# Mutating a nanobody against the protease Prp

The target was the ribosomal processing cysteine protease Prp from Acholeplasmataceae.

Target sequence: MITVKFTYENKEIKKISVSGHSLYNKEGLDIVCSSVSTAVIYSIRLLEANNEKFSYTEDKEKPEITILVKESSSHTKIVLDNLKVLLEDLSKDYPKNIKIKEALK

Starting nanobody, numbered sequentially rather than by an antibody scheme: QVQLQESGGGLVQAGGSLRLSCAASGSLSGVLLLGWYRQAPGKLRELVAAIFSTGDTFYADSVKGRFTISRDNAKNTVYLQMNSLKAEDTAVYYCNAALKRRGGVVDYWGQGTQVTVSS

Predicted structure:
Amino acid sequence: MITVKFTYENKEIKKISVSGHSLYNKEGLDIVCSSVSTAVIYSIRLLEANNEKFSYTEDKEKPEITILVKESSSHTKIVLDNLKVLLEDLSKDYPKNIKIKEALK
Amino acid sequence: QVQLQESGGGLVQAGGSLRLSCAASGSLSGVLLLGWYRQAPGKLRELVAAIFSTGDTFYADSVKGRFTISRDNAKNTVYLQMNSLKAEDTAVYYCNAALKRRGGVVDYWGQGTQVTVSS
Repeated sequence: MITVKFTYENKEIKKISVSGHSLYNKEGLDIVCSSVSTAVIYSIRLLEANNEKFSYTEDKEKPEITILVKESSSHTKIVLDNLKVLLEDLSKDYPKNIKIKEALK
Repeated sequence: QVQLQESGGGLVQAGGSLRLSCAASGSLSGVLLLGWYRQAPGKLRELVAAIFSTGDTFYADSVKGRFTISRDNAKNTVYLQMNSLKAEDTAVYYCNAALKRRGGVVDYWGQGTQVTVSS
């Protein structure tokens, strides 16, 4: 089970946390884990390429990747809004493997 | 266009309860959250409670354990159950719908309902 939590501030995505047992599993039999990891990594690379003000962290003891927006921008909103749509679409295709949660900061 | 109408406000004794209702007309397609804000005289409008389309909820610290937000999708209505009311809860309560549209989030607001808590 992969849990994706979107935390909002001022009705914009402020934080994304992706966690789950299979998040770091590289056995090659979990296409859902690979799809989620690729989407997250690609989003991080887009933010880096545009010199956006964000950070990301990784907790290997509690398998979790967190993206934190430091300064909002139109590019950051485009990247993260599209990441959300993609992960929501994956959740619809794999409802037993991906759960979407939402919160306010 | 979305139109929001609050009801259920009024005068209540401290320790009492009220249930606010917000009926929405029009399409809530693309809704991010539905919420209740309040504004007391001389203060800024503050978020009290919200419910996301996923069913996840948020409560301000000042109301946690006393207020409950809920939604009836069949009636297109959001509720705020307010228990153990305090004088500090006196305010105009506004219903909000935040919808994702092209170009960003669009907010719709009701006209507000007065809640007055007497000691």

All structures and outcomes here were predicted computationally, and none was measured in the lab.

## Mutant 1: Ala50 to Met, Ala98 to Gln

Changing the binder's Ala50 to Met and Ala98 to Gln was predicted to impair binding severely. Ala50 in CDR2 had only grazed target Leu104, while Ala98 in CDR3 had rested against target Lys11. The mutant could not be placed reliably, perhaps because one or both sites lacked room for a longer side chain.

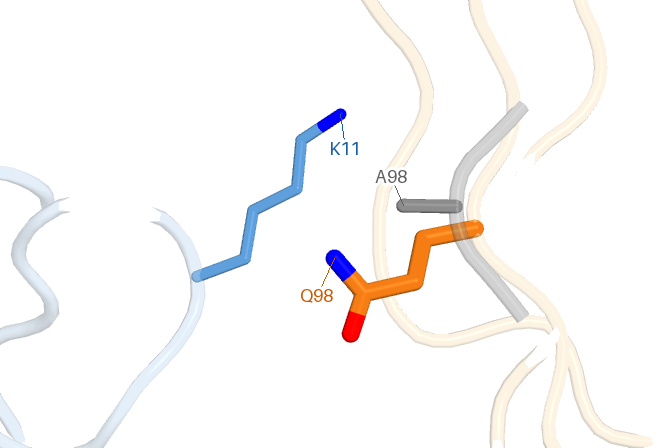
Ala98 to Gln near target Lys11, overlaid on the earlier pose, with the old side chain gray, the new one orange and the target blue. Throughout, dashed lines are the polar contacts of just the one model drawn; the description keeps to bonds found in a majority of the models.

## Mutant 2: Asp56 to Asn, Phe58 to Ser

Asp56 to Asn with Phe58 to Ser, both in CDR2, scored level with the baseline and was not kept. Asp56 had formed a salt bridge with target Lys101 and a hydrogen bond to the backbone of target Glu102. Asn56 lost the bridge but hydrogen-bonded to the target's Glu102 and Ile100 backbone. Ser58 replaced the ring's packing against target Leu104 with a hydrogen bond to that residue's backbone and contact with target Ala103. The new interactions may have offset the losses.

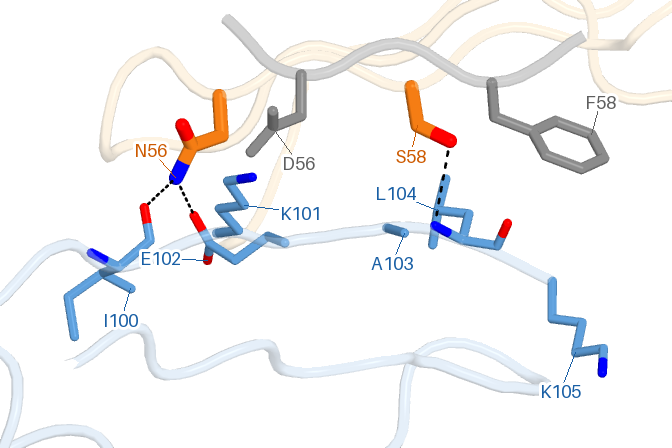
Asp56 to Asn and Phe58 to Ser beside target Ile100 through Lys105.

## Mutant 3: Asp56 to Ser, Phe58 to Trp

Asp56 to Ser with Phe58 to Trp came out behind in the prediction. No dependable pose emerged. Serine could not keep the salt bridge to target Lys101, and tryptophan may have been too bulky beside target Leu104, but their effects were not separated.

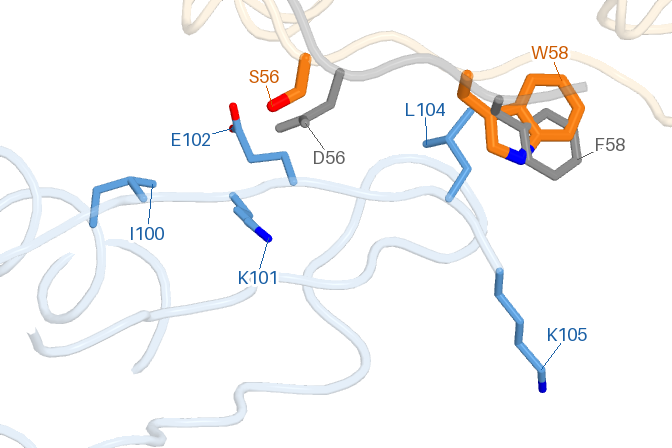
Asp56 to Ser and Phe58 to Trp near target Lys101, Glu102 and Leu104.

## Mutant 4: Leu33 to Gly

Predicted affinity was far lower after mutating Leu33 to Gly in CDR1. The leucine had touched target Leu104, and without it the binding mode became uncertain. Glycine removes a hydrophobic side chain and loosens the backbone, and either could have been responsible.

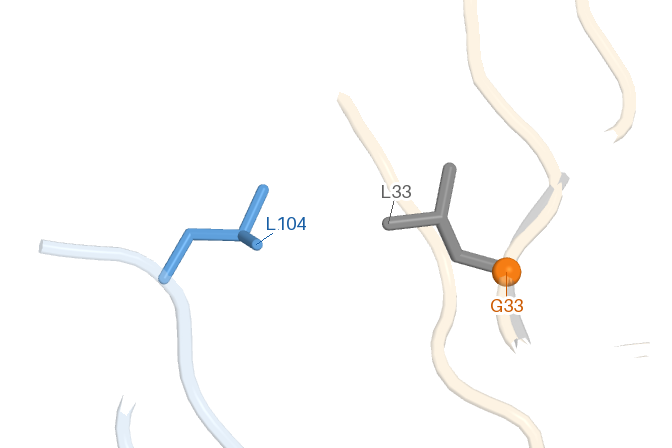
Leu33 to Gly near target Leu104, overlaid on the earlier pose.

## Mutant 5: Lys100 to Tyr

Lys100 to Tyr in CDR3 was predicted to improve binding, and this mutant became the baseline. The lysine had sat close to another positive charge, Lys84 on a target helix. Tyrosine instead packed against target Asp81 and Lys84 and hydrogen-bonded to the latter, probably turning a repulsion into a favorable contact.

Elsewhere, binder Thr54 gained contact with target Ile100, while binder Leu33 and Val105 lost touch with target Leu104 and Lys11, respectively.

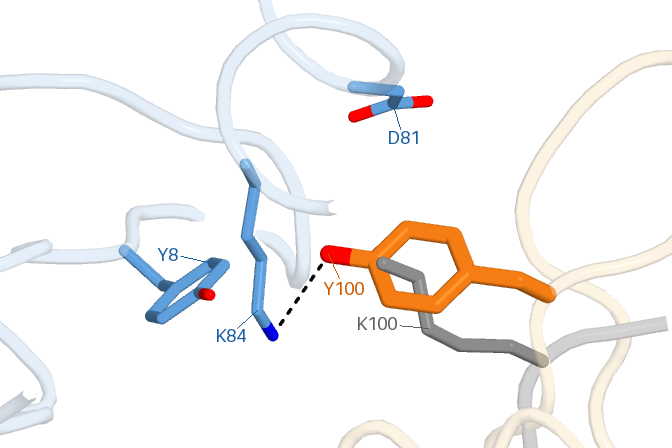
Lys100 to Tyr with target Tyr8, Asp81 and Lys84.

## Mutant 6: Leu32 to Ile, Ser53 to Lys

The pairing of Leu32 to Ile and Ser53 to Lys scored far below the baseline. Leu32 had nestled against target Tyr8 and Lys11, whereas Ser53 had only brushed target Glu88 and Glu102. Those acids might seem to invite a lysine, yet no convincing complex formed. Lysine's length or isoleucine's branching near the backbone may have spoiled the fit.

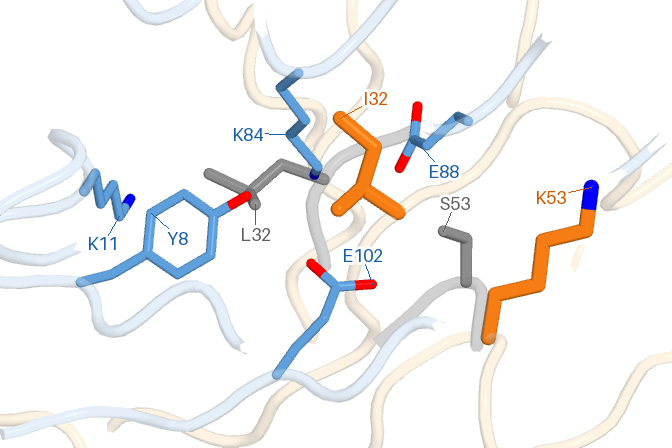
Leu32 to Ile and Ser53 to Lys near target Tyr8, Lys11, Glu88 and Glu102.

## Mutant 7: Phe52 to His

Phe52 to His underperformed heavily in silico. This CDR2 phenylalanine had lain across the target's strand residues Tyr8, Glu102, Ala103 and Leu104. Histidine gave no trustworthy pose, suggesting that a smaller, more polar ring suited this patch poorly.

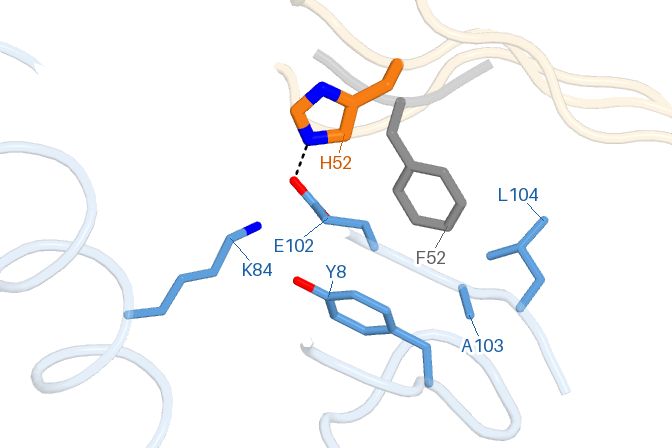
Phe52 to His with target Tyr8 and Glu102 through Leu104.

## Mutant 8: Leu32 to Gln, Ser53 to Asn

With Leu32 to Gln and Ser53 to Asn, predicted affinity fell sharply. The model could not settle on an interface. Glutamine may have weakened the nonpolar packing against target Tyr8 and Lys11, or asparagine may have crowded binder position 53.

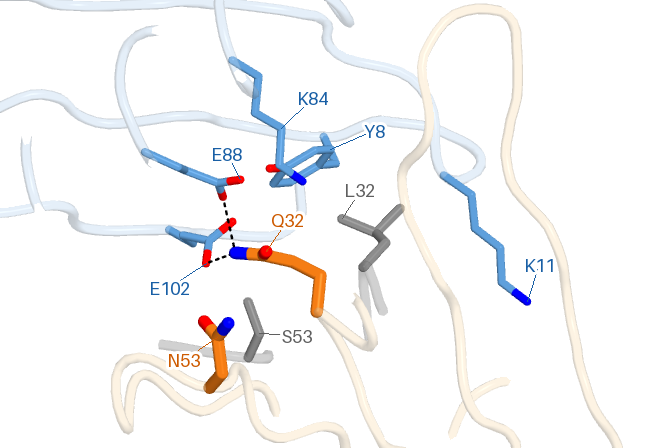
Leu32 to Gln and Ser53 to Asn near target Tyr8, Lys11, Glu88 and Glu102.

## Mutant 9: Phe58 to Leu

Phe58 to Leu came out far behind in the prediction. The ring had leaned on target Leu104, and the mutant's placement was unreliable. Hydrophobicity alone was apparently insufficient. Still, a ring was not always required, since serine had been tolerated here alongside Asn56, possibly through its different, polar contacts.

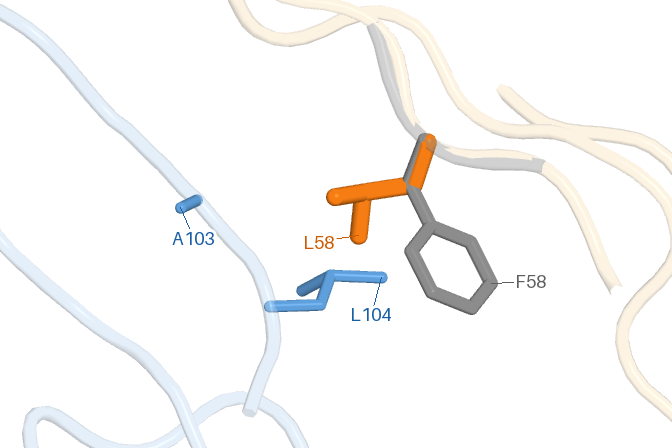
Phe58 to Leu near target Ala103 and Leu104, overlaid on the earlier pose.

## Mutant 10: Thr54 to Ser, Tyr100 to Gln

Together, Thr54 to Ser and Tyr100 to Gln outperformed the baseline in silico, and both were carried forward. Thr54 had touched target Ile100 and Glu102 and hydrogen-bonded to the glutamate. Ser54 gave up the isoleucine contact, kept the others and added a hydrogen bond from its own backbone to target Glu102. Binder Ser53 also began bonding to that glutamate.

Gln100 exchanged the tyrosine's contacts for a hydrogen bond to target Asp81, and binder Val105 returned to target Lys11. A snugger CDR2 could explain the gain, although neither mutation was tried alone.

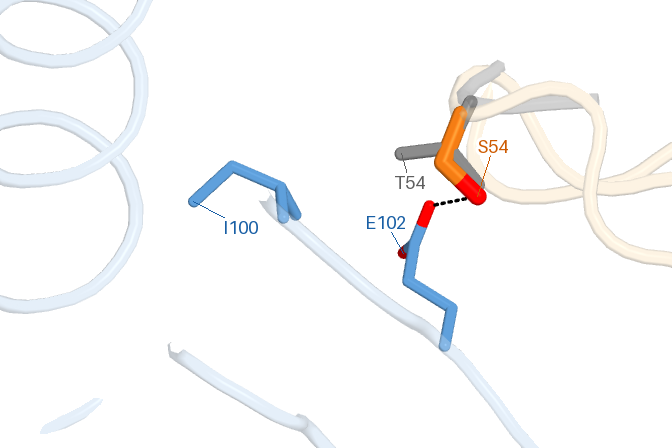
Thr54 to Ser with target Ile100 and Glu102.

## Mutant 11: Phe52 to Leu

Phe52 to Leu left predicted affinity about unchanged, and phenylalanine stayed. Leucine still reached target Tyr8, Glu102 and Leu104, though not Ala103. Meanwhile, binder Leu33 regained target Leu104, and the backbone of binder Ser53 bonded to target Glu102. Nonpolar bulk seemed to matter more here than aromaticity.

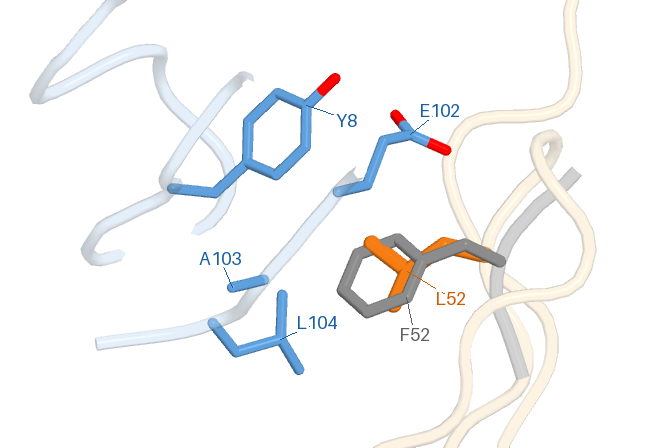
Phe52 to Leu with target Tyr8 and Glu102 through Leu104.

## Mutant 12: Phe52 to Gln

Mutating Phe52 to Gln was predicted to impair binding greatly. No credible pose replaced the ring's packing around target Tyr8 and Leu104. Taken with histidine and leucine, this result pointed to a need for a hydrophobic side chain.

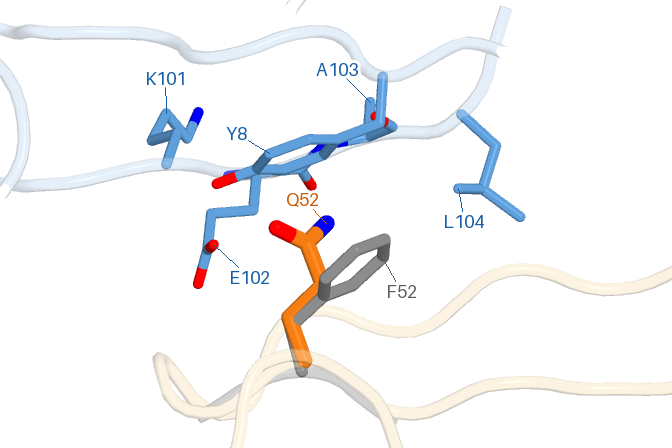
Phe52 to Gln near target Tyr8 and Lys101 through Leu104, overlaid on the earlier pose.

## Mutant 13: Ser53 to Ala, Gln100 to Tyr

Ser53 to Ala with Gln100 to Tyr came out ahead in the prediction and became the baseline. Ala53 hydrogen-bonded to target Glu102 through its backbone, so the serine hydroxyl appeared dispensable. Tyr100 traded glutamine's bond to target Asp81 for packing against target Asp81 and Lys84 and a hydrogen bond to the lysine. Binder Val105 again lost target Lys11.

Neither mutation could be credited alone. However, this design differed from mutant 5 only by Ala53 and Ser54, so that smaller pair was favored when Tyr100 was present.

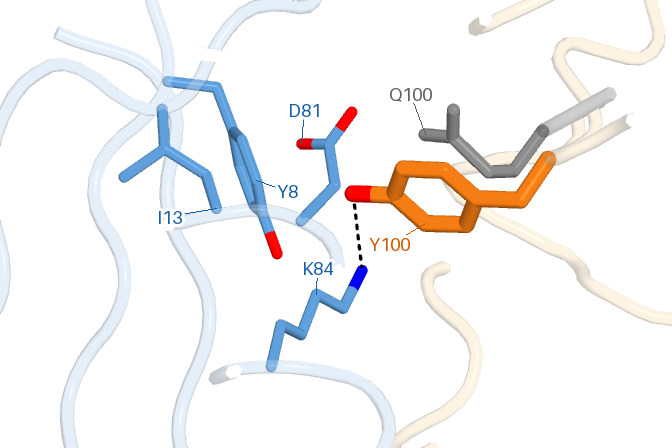
Gln100 to Tyr with target Tyr8, Ile13, Asp81 and Lys84.

## Mutant 14: Leu33 to His, Tyr100 to Phe

Leu33 to His plus Tyr100 to Phe scored far below the baseline. Leu33 had by then been resting against target Lys11, and Tyr100 had been bonding to target Lys84. The mutant's position on the target was uncertain. Histidine's polarity, the missing tyrosine hydroxyl or both could have caused the drop.

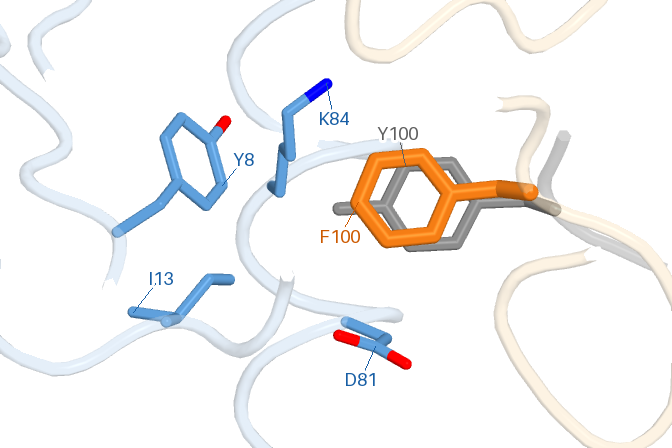
Tyr100 to Phe with target Tyr8, Ile13, Asp81 and Lys84.

## Mutant 15: Ser54 to His

Predicted affinity was lower with Ser54 to His. Histidine kept the packing against target Ile100 and Glu102 and added contact and a hydrogen bond with target Glu88. However, it bonded to target Glu102 only through its backbone, and binder Tyr100 lost contact with target Asp81. Those losses seemingly outweighed the extra reach.

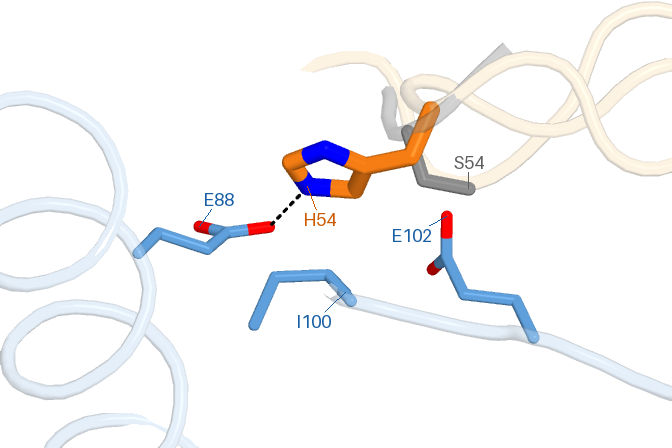
Ser54 to His with target Glu88, Ile100 and Glu102.

## Mutant 16: Ala53 to His, Ser54 to Arg

Ala53 to His with Ser54 to Arg underperformed by a wide margin in silico. Both positions lost their hydrogen bonds to target Glu102: His53 made no lasting contact, and Arg54 touched only target Ile100. Binder Asp56 ended up near the like charge of target Glu102, while binder Leu33 and Tyr100 lost their packing. The larger side chains probably displaced CDR2 and disturbed the wider interface.

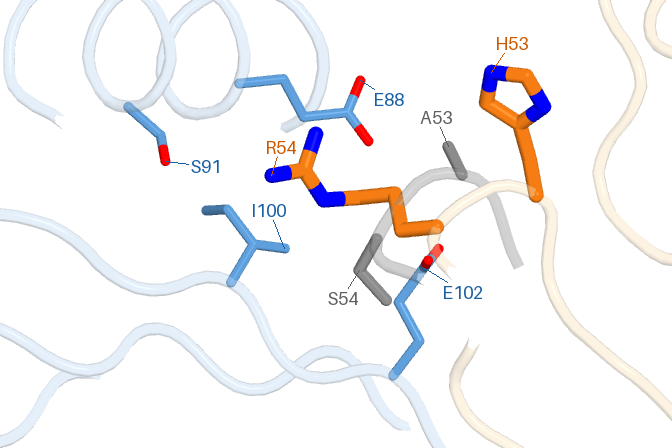
Ala53 to His and Ser54 to Arg with target Glu88, Ser91, Ile100 and Glu102.

## The final design and what Prp wants from a binder

Mutant 13 was the best overall, with far higher predicted affinity than the start and a confidently modelled interface. It carried Ser53 to Ala, Thr54 to Ser and Lys100 to Tyr.

Final sequence: QVQLQESGGGLVQAGGSLRLSCAASGSLSGVLLLGWYRQAPGKLRELVAAIFASGDTFYADSVKGRFTISRDNAKNTVYLQMNSLKAEDTAVYYCNAALYRRGGVVDYWGQGTQVTVSS

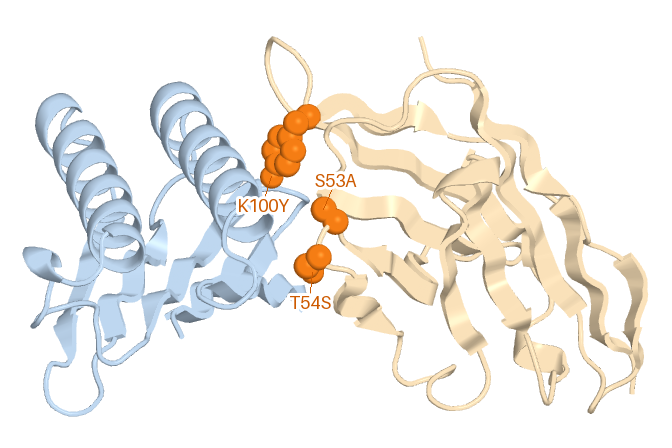
The final complex, with the target pale blue, the binder pale orange and side chains that differ from the start as orange spheres.

The predictions favored a hydrophobic residue, Phe or Leu, at binder position 52 against target Tyr8 and Leu104, supported by binder Leu32, Leu33 and Phe58. They preferred small residues at binder positions 53 and 54, whose backbones hydrogen-bonded to target Glu102 while binder Asp56 bonded to that residue's backbone. At binder position 100, the leading designs offered target Asp81 and Lys84 a neutral, hydrogen-bonding side chain, tyrosine in the best one. Target Lys11 was held by hydrogen bonds from binder Tyr37 and Asn96 and a salt bridge from binder Asp107, none of which was varied.

The predictions disfavored lysine at binder position 100, polar residues at 52, glycine at 33, leucine at 58 and bulk at 54. Larger residues at 53 also fared poorly despite the nearby target glutamates, though they were only tried alongside other mutations.